Biochemist: A helical tryptophan sits in the site on our target, a flavodoxin-like domain-containing protein from Salinispira pacifica.

The target is: MRTVRAGRSFRKPEASQEQEMKTIEIVYASKTGTSKDVARRIAENLNSALKPAEIQAESVELSGRNGDSTPWAVIAGGPINGMRLRQDIGNFIDGEQLFAVFSVSYLVKHARKMWQKSITRNVAEHASRAGAETYRVFGGRAESAMPGFARFLFGLPADMPMETLDMSEVDEWSGELAEKLRSRI

The starting nanobody, our first baseline, is: EVQLVESGGGLVQPGGSLRLSCAASGRTISDFIFGWFRQAPGKGRELVASIGFDDSDTYYPDSVEGRFTISRDNAKRMVYLQMNSLRAEDTAVYYCAAIPEDFFEEPSFYWGQGTQVTVSS

Computed backbone of the complex, before any changes:
């Protein structure tokens, strides 16, 4: 009596359905870590606010970004260099369709109004070219005290703090972003 | 690296005009912001005009507003200070200064050697 082993058919495994998850990339350029910290905080805040909607956010450094990614929404930002977004992140923003743009600027809170307006206008122009729904210019950090003649050129007070970034502003803006992103679902 | 050379100073009567020039060499200037400073005898340097990357982004202190005009010509690598309605208190050495776009990453500041302006009757 032969045991029938040929009667075992291998069922093909059911094809697993990959769960499609909406992803948000917060793309940043940073040298001293300020834009990185802001991008990470935005990602954390969006993850918390959008968890029930199965949307996941991550911060991504521009230089290491996977060019083949297809995120549901892109937010991008970086430091102001002089009066303009640093060229690498500015070029990325200009070549993309973005949901939002941010920047960090040590000067924007305390420089003469003409410089504040120049910075804000530059960021607004980049955001407009990218089709962004919103933008924000945050404070920043200095690594050393501003030299005296440069301080006079920008109109900075002598007792200016080394950090003008306020993370509560980042948290507020993240809340606004979350509301706008929910409305896009 | 950029070098700055001022010219156009001299002796002028009160109410007169002078145009100072700042010639830049070494590289293009489109990514620099500029200022004019002056230093009277026994005093510190003071800013009298600044210009950003956009020609419309200018600043003047109250002491010279309406009398002085800063401008730039990037193609000629020139920055100018038109000084009108000159007064005795405008007597000073005038300096051109430049700050490159990346000064927060690599702080550097460039100064000219200065040009004397003397306003006397």
């Amino acid at each position: 009596m032969r045991t029938v082993r040929a009667g075992r058919s291998f069922r093909k495994p059911e094809a697993s359905q990959e769960q499609e998850m909406k992803t948000i990339e917060i793309v940043y350029a940073s040298k001293t870590g300020t834009s990185k910290d802001v991008a990470r905080r935005i990602a954390e805040n969006l993850n918390s606010a959008l968890k029930p909607a199965e949307i996941q956010a991550e911060s991504v450094e521009l230089s290491g970004r996977n060019g083949d990614s297809t995120p549901w929404a892109v937010i991008a930002g970086g430091p102001i260099n002089g009066m303009r977004l640093r060229q690498d992140i500015g070029n990325f923003i200009d070549g993309e369709q973005l949901f939002a743009v941010f920047s960090v600027s040590y000067l924007v809170k305390h420089a003469r109004k003409m410089w504040q307006k120049s910075i804000t206008r530059n960021v607004a122009e980049h955001a407009s070219r990218a089709g962004a729904e919103t933008y924000r210019v945050f404070g920043g950090r200095a690594e050393s005290a501003m030299p005296g003649f440069a301080r006079f050129l920008f109109g900075l007070p002598a007792d200016m703090p080394m950090e003008t970034l306020d993370m509560s502003e980042v948290d507020e803006w993240s809340g606004e972003l979350a509301e706008k992103l929910r409305s896009r679902i | 690296e950029v070098q700055l050379v001022e010219s156009g100073g001299g002796l002028v009567q009160p109410g007169g005009s002078l145009r100072l020039s700042c010639a830049a060499s070494g590289r293009t200037i489109s990514d620099f912001i500029f200022g004019w400073f002056r230093q009277a005898p026994g005093k510190g340097r003071e800013l009298v005009a600044s210009i950003g990357f956009d020609d419309s982004d200018t600043y003047y202190p109250d002491s010279v507003e309406g009398r002085f005009t800063i401008s730039r010509d990037n193609a000629k690598r020139m920055v100018y200070l038109q000084m009108n309605s000159l007064r005795a208190e405008d007597t000073a050495v005038y300096y051109c200064a430049a700050i490159p776009e990346d000064f927060f990453e690599e702080p550097s500041f460039y100064w000219g050697q200065g040009t004397q302006v003397t306003v006397s009757s």

Structural biologist: All structures and outcomes here are computed, not measured.

Biochemist: What does p.Gly35Arg + p.Asp57Phe do to the nanobody?

Structural biologist: Gly35 in CDR1 grazes target Leu153; Asp57 in CDR2 hydrogen-bonds to target Ser118 and salt-bridges Arg121. The mutant comes out far behind in the prediction, so the baseline stays. No reliable pose emerges; crowding or the lost charge pair could be responsible.

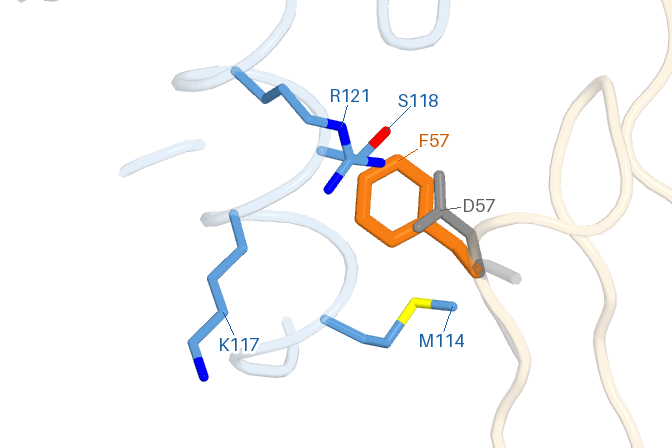
The p.Asp57Phe edit overlaid on the baseline pose near target Met114, Ser118 and Arg121, with the old side chain gray, the new orange and the target blue. Dashes in these pictures mark polar contacts in a single prediction; only those that persist from model to model count as bonds in the text.

Biochemist: And p.Gly52Arg + p.Glu105Lys?

Structural biologist: Gly52 in CDR2 brushes that tryptophan, target Trp115; Glu105 in CDR3 rests against target Lys31. This falls far behind, with no dependable placement. Arginine may not fit, or the lysines may repel.

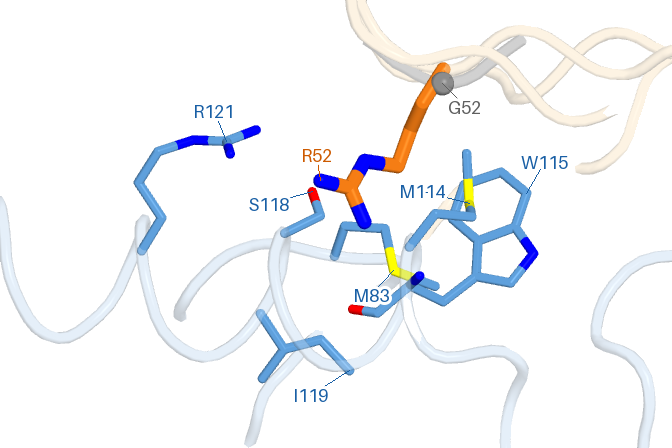
The p.Gly52Arg edit overlaid on the baseline pose near target Trp115 and Arg121.

Biochemist: What about p.Phe53Trp + p.Phe103Glu?

Structural biologist: Phe53 in CDR2 lies against target Met83 and Arg84; Phe103 in CDR3 skims target Phe154. The prediction puts this far behind, its pose uncertain. Extra bulk, or charge beside a hydrophobic surface, might hurt.

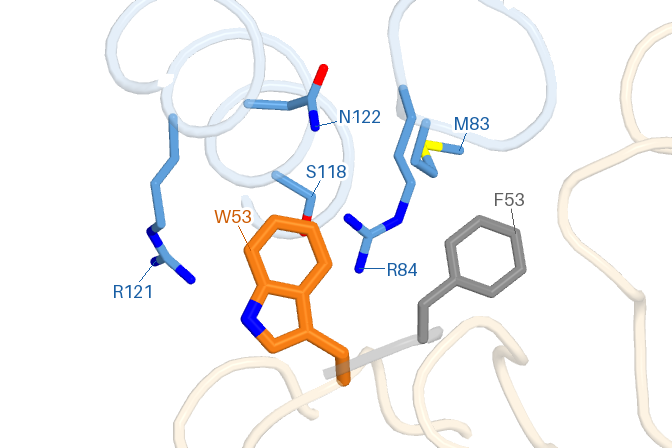
The p.Phe53Trp edit near target Met83 and Arg84.

Biochemist: And p.Gly52Tyr + p.Phe53Met?

Structural biologist: The originals meet target Trp115 lightly, and Met83 and Arg84 more fully. This mutant lands far behind, without a trustworthy pose. Position 52 may lack room, though neither replacement there comes alone.

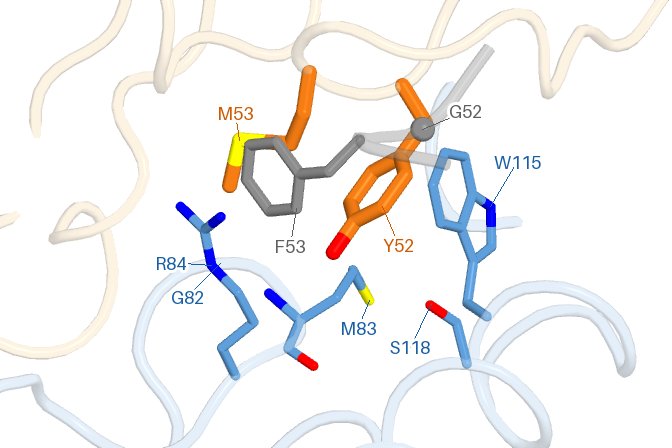
The p.Gly52Tyr + p.Phe53Met edits near target Met83, Arg84 and Trp115.

Biochemist: How does p.Ser50Leu + p.Phe53Glu fare?

Structural biologist: Ser50 in CDR2 grazes target Trp115 and Leu153, while Phe53 covers target Met83 and Arg84. It comes out behind. The pose is unresolved, so contacts cannot say why.

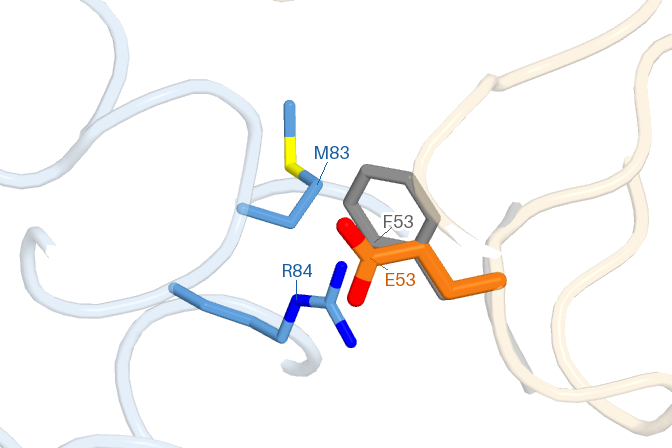
The p.Phe53Glu edit overlaid on the baseline pose near target Met83 and Arg84.

Biochemist: And p.Tyr59Asp + p.Phe109Trp?

Structural biologist: Tyr59 in CDR2 leans on target Arg112 and Met114, hydrogen-bonding to the arginine; Phe109 in CDR3 meets target Ala150. This also comes out behind, with no firm placement. Aspartate may sacrifice packing, or tryptophan may crowd.

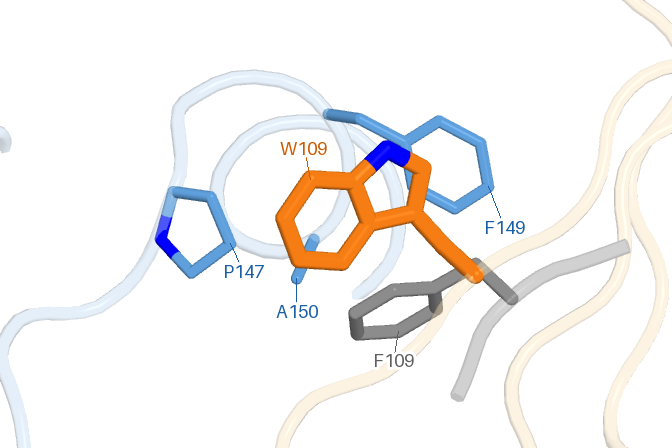
The p.Phe109Trp edit near target Phe149 and Ala150.

Biochemist: What about p.Glu101Ala?

Structural biologist: Glu101 in CDR3 touches target Asn81, bonds backbone to backbone with Gly82 and salt-bridges Arg84. The mutant is far behind in the prediction. It has no reliable pose, perhaps because that bridge anchors this loop arrangement.

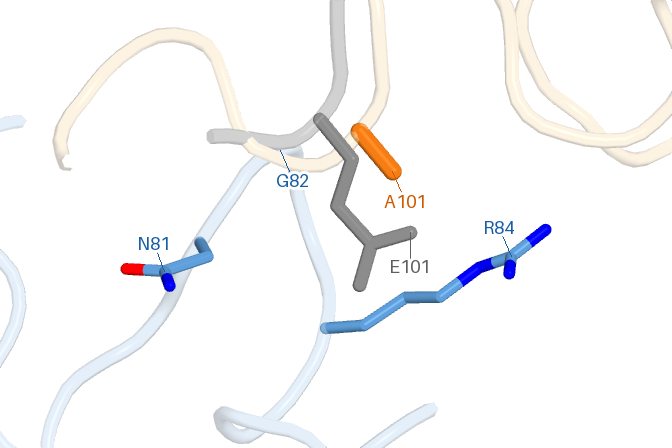
The p.Glu101Ala edit near target Asn81, Gly82 and Arg84.

Biochemist: And p.Ile33Gly + p.Phe104Met?

Structural biologist: Ile33 in CDR1 nestles against target Trp115, Leu153 and Phe154; Phe104 in CDR3 contacts target Leu107 and Met146. This ends far behind, its placement uncertain. Glycine plausibly leaves a hydrophobic gap, but either edit could contribute.

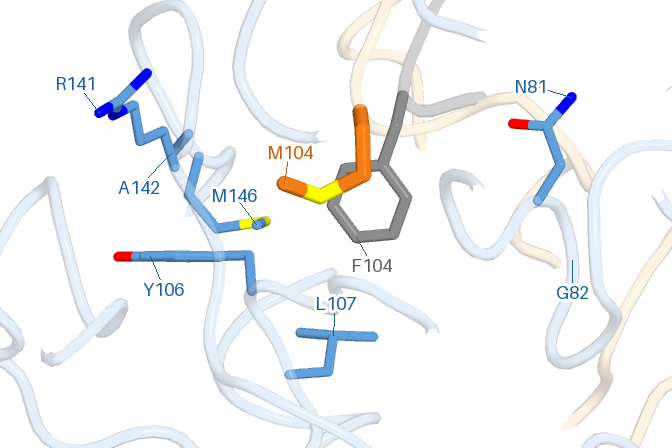
The p.Phe104Met edit near target Leu107 and Met146.

Biochemist: What about p.Glu101Ala + p.Phe104Gly?

Structural biologist: The glutamate holds target Asn81, Gly82 and Arg84; the phenylalanine, Leu107 and Met146. The pair comes out far ahead in the prediction and becomes the baseline. Gly104 has no stable contact, but binder Ala101 and Phe103 form backbone hydrogen bonds with target Met83 and Gly82 respectively, and binder Asp31 now salt-bridges target Arg84. Some contacts disappear, including binder Asp57's bond to target Ser118. Since p.Glu101Ala alone falls far behind, glycine makes the difference in this background, perhaps by letting CDR3 resettle.

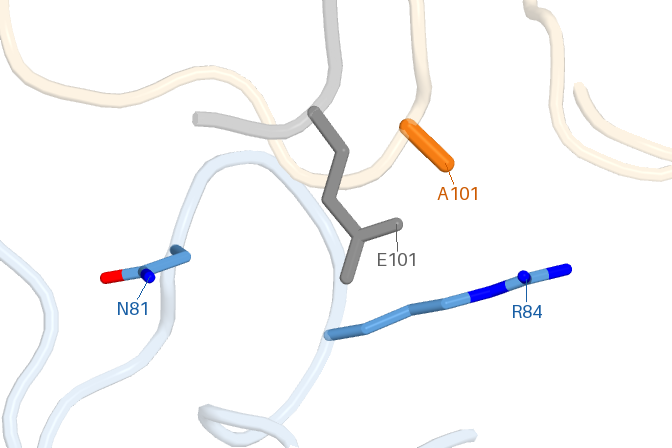
The p.Glu101Ala edit near target Asn81 and Arg84.

Biochemist: And p.Phe103Leu + p.Phe109Met?

Structural biologist: Phe103 now contacts target Gly82, Met83, Leu107 and Phe154; Phe109 covers target Phe149, Ala150 and Leu153. The mutant drops far behind, lacking a dependable pose. One or both hydrophobic patches may need a broad ring.

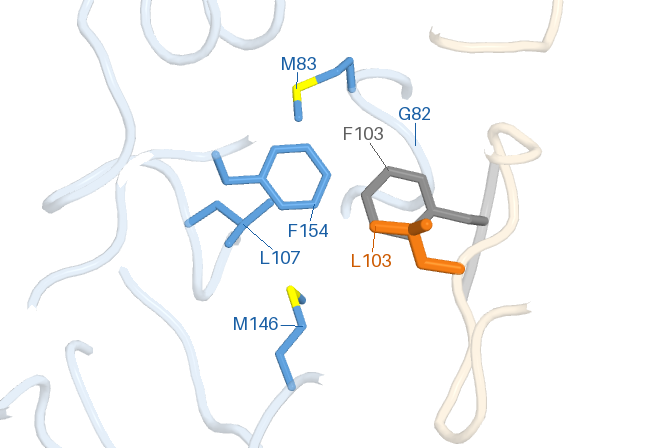
The p.Phe103Leu edit near target Gly82, Met83, Leu107 and Phe154.

Biochemist: What does p.Thr58Phe do?

Structural biologist: Thr58 in CDR2 just reaches target Met114. The prediction places this far behind. Phenylalanine touches just as lightly, while the backbone bonds to target Gly82 and Met83 and the Arg84 bridge vanish, suggesting a shifted binder.

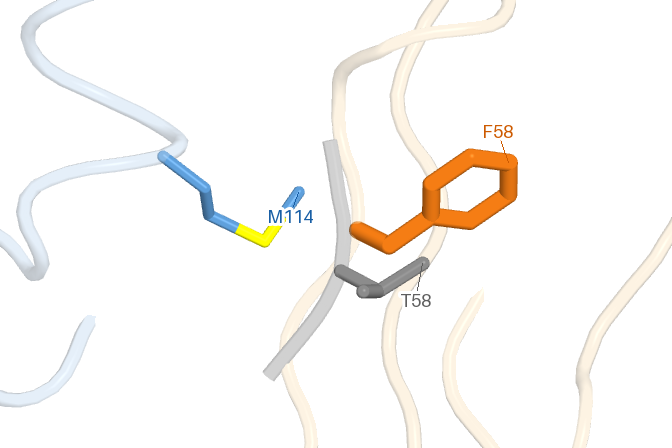
The p.Thr58Phe edit near target Met114.

Biochemist: And p.Phe32Tyr + p.Ile99Val?

Structural biologist: Phe32 in CDR1 has no lasting target contact; Ile99 in CDR3 rests on target Leu153. This comes out ahead, and both edits join the baseline. Tyr32 still lacks a stable contact and Val99 keeps the same partner, leaving the gain unexplained.

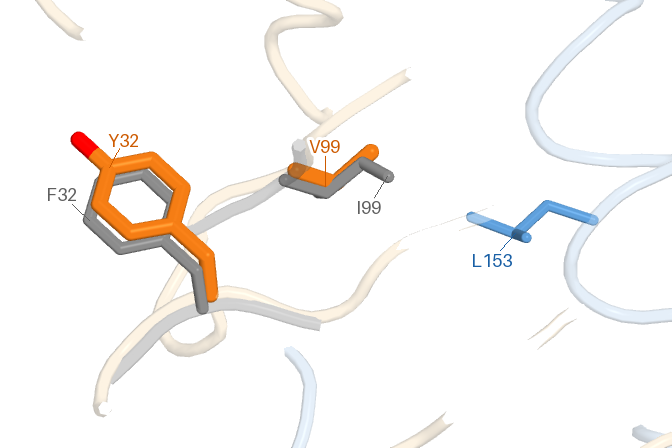
The p.Phe32Tyr + p.Ile99Val edits with target Leu153.

Biochemist: How about p.Tyr59Arg + p.Phe109Asp?

Structural biologist: Tyr59 lies on target Arg112 and Met114, Phe109 on target Phe149, Ala150 and Leu153. It falls far behind, with no convincing pose. Arginine beside arginine, or aspartate against hydrophobic residues, is probably costly.

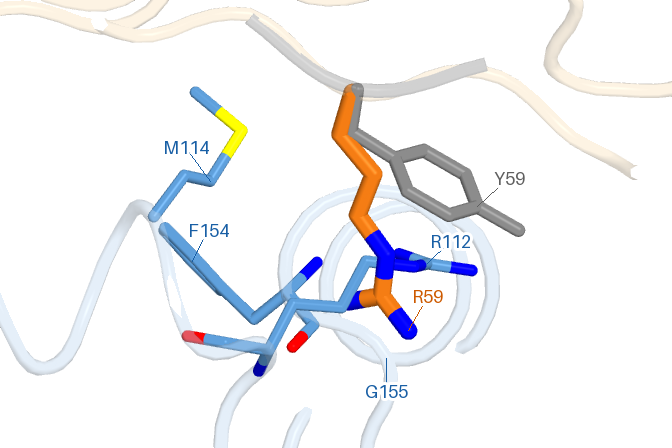
The p.Tyr59Arg edit overlaid on the baseline pose near target Arg112 and Met114.

Biochemist: And p.Phe53Tyr?

Structural biologist: Phe53 contacts target Met83 and Arg84. The mutant comes out about level, so the baseline stands. Tyrosine keeps both contacts, its hydroxyl apparently tolerated. Binder Asp54 gains a salt bridge to target Arg121, and binder Asp57 meets target Met114.

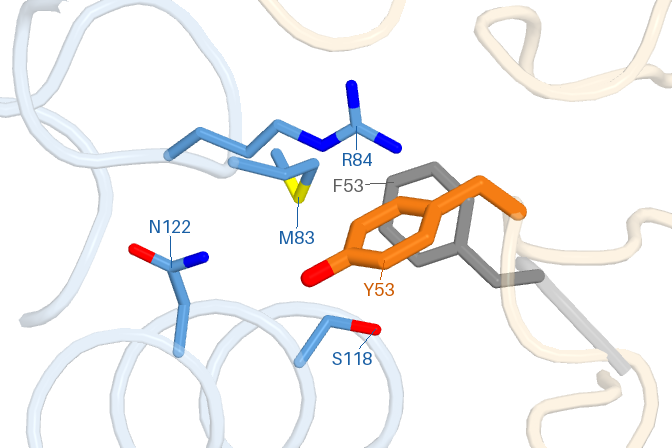
The p.Phe53Tyr edit near target Met83 and Arg84.

Biochemist: What about p.Ile51Val?

Structural biologist: Ile51 in CDR2 brushes target Met114 and Trp115. This lands far behind. Valine brushes both too, binder Asp57 meets target Met114, and binder Glu105 gains a salt bridge to target Lys31. Contacts don't explain the loss; isoleucine might support the loop internally.

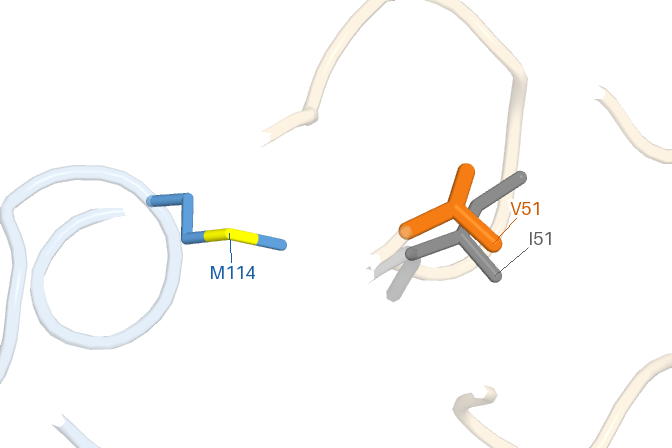
The p.Ile51Val edit near target Met114.

Biochemist: How does p.Tyr59Asp + p.Ala101Leu fare?

Structural biologist: Tyr59 rests on target Arg112 and Met114; Ala101 shares a backbone hydrogen bond with target Met83. The mutant comes out far behind, leaving the baseline unchanged. It cannot be placed reliably. Every mutant replacing Tyr59 trails, hinting that the ring matters, but each carries another edit, and here leucine may crowd CDR3 against the target.

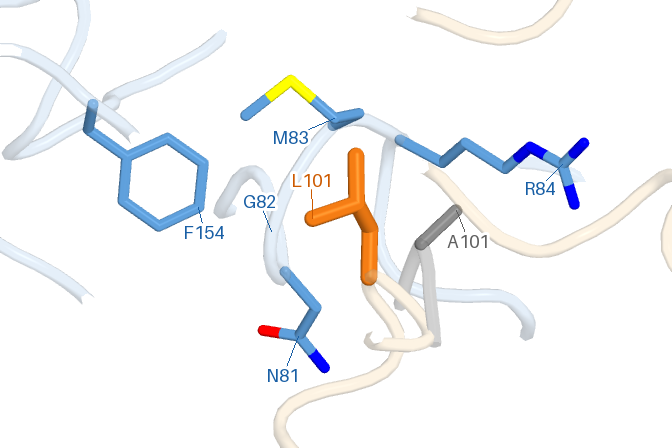
The p.Ala101Leu edit overlaid on the baseline pose near target Asn81, Gly82, Met83 and Arg84.

Biochemist: And p.Phe53Leu?

Structural biologist: Phe53 still sits against target Met83 and Arg84. Leucine comes out ahead in the prediction and is kept. It only grazes Arg84, while binder Asp54 packs and pairs with target Arg121 and binder Asp57 meets target Met114. A smaller side chain may let CDR2 settle, though tyrosine brings similar contacts without the benefit.

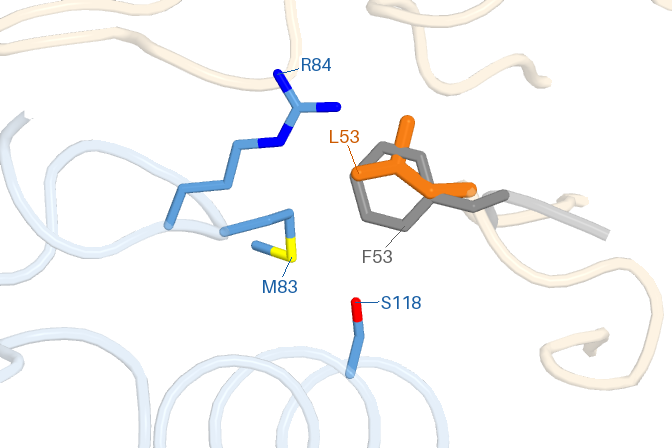
The p.Phe53Leu edit near target Met83, Arg84 and Ser118.

Biochemist: Which design is best overall?

Structural biologist: The one carrying p.Phe32Tyr + p.Phe53Leu + p.Ile99Val + p.Glu101Ala + p.Phe104Gly, far ahead of the start in the prediction, with a confidently modelled interface.

Its sequence is: EVQLVESGGGLVQPGGSLRLSCAASGRTISDYIFGWFRQAPGKGRELVASIGLDDSDTYYPDSVEGRFTISRDNAKRMVYLQMNSLRAEDTAVYYCAAVPADFGEEPSFYWGQGTQVTVSS

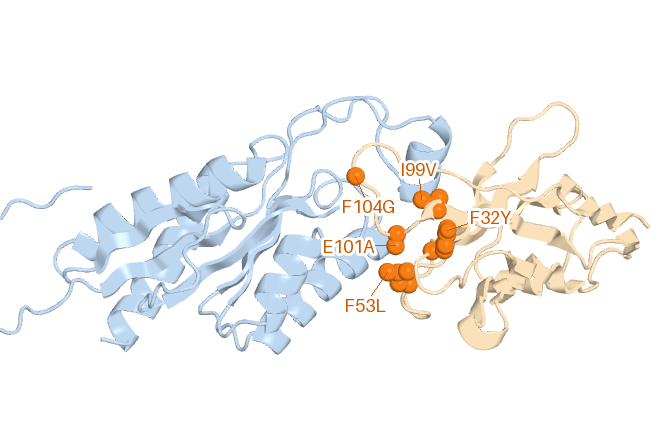
The final complex, target pale blue and binder pale orange, with side chains that differ from the start as orange spheres.

Biochemist: What does this target want from a binder?

Structural biologist: The predictions favor hydrophobic cover for target Trp115, Phe149, Ala150, Leu153 and Phe154, supplied by the binder's aliphatic Ile33, Leu47 and Val99 and aromatic Phe103, Phe109 and Trp111. Around that, binder Asp31 pairs with target Arg84, binder Asp54 and Asp57 with target Arg121, and binder Tyr59 hydrogen-bonds to target Arg112.

They also favor small residues at binder positions 101 and 104 together, with CDR3 backbone bonds to target Gly82 and Met83, and leucine at binder position 53. They disfavor p.Glu101Ala alone, p.Thr58Phe and p.Ile51Val. Less certainly, since those edits come paired, they argue against bulk at binder positions 35 and 52, losing Ile33 or Tyr59, and charge at 103 or 109.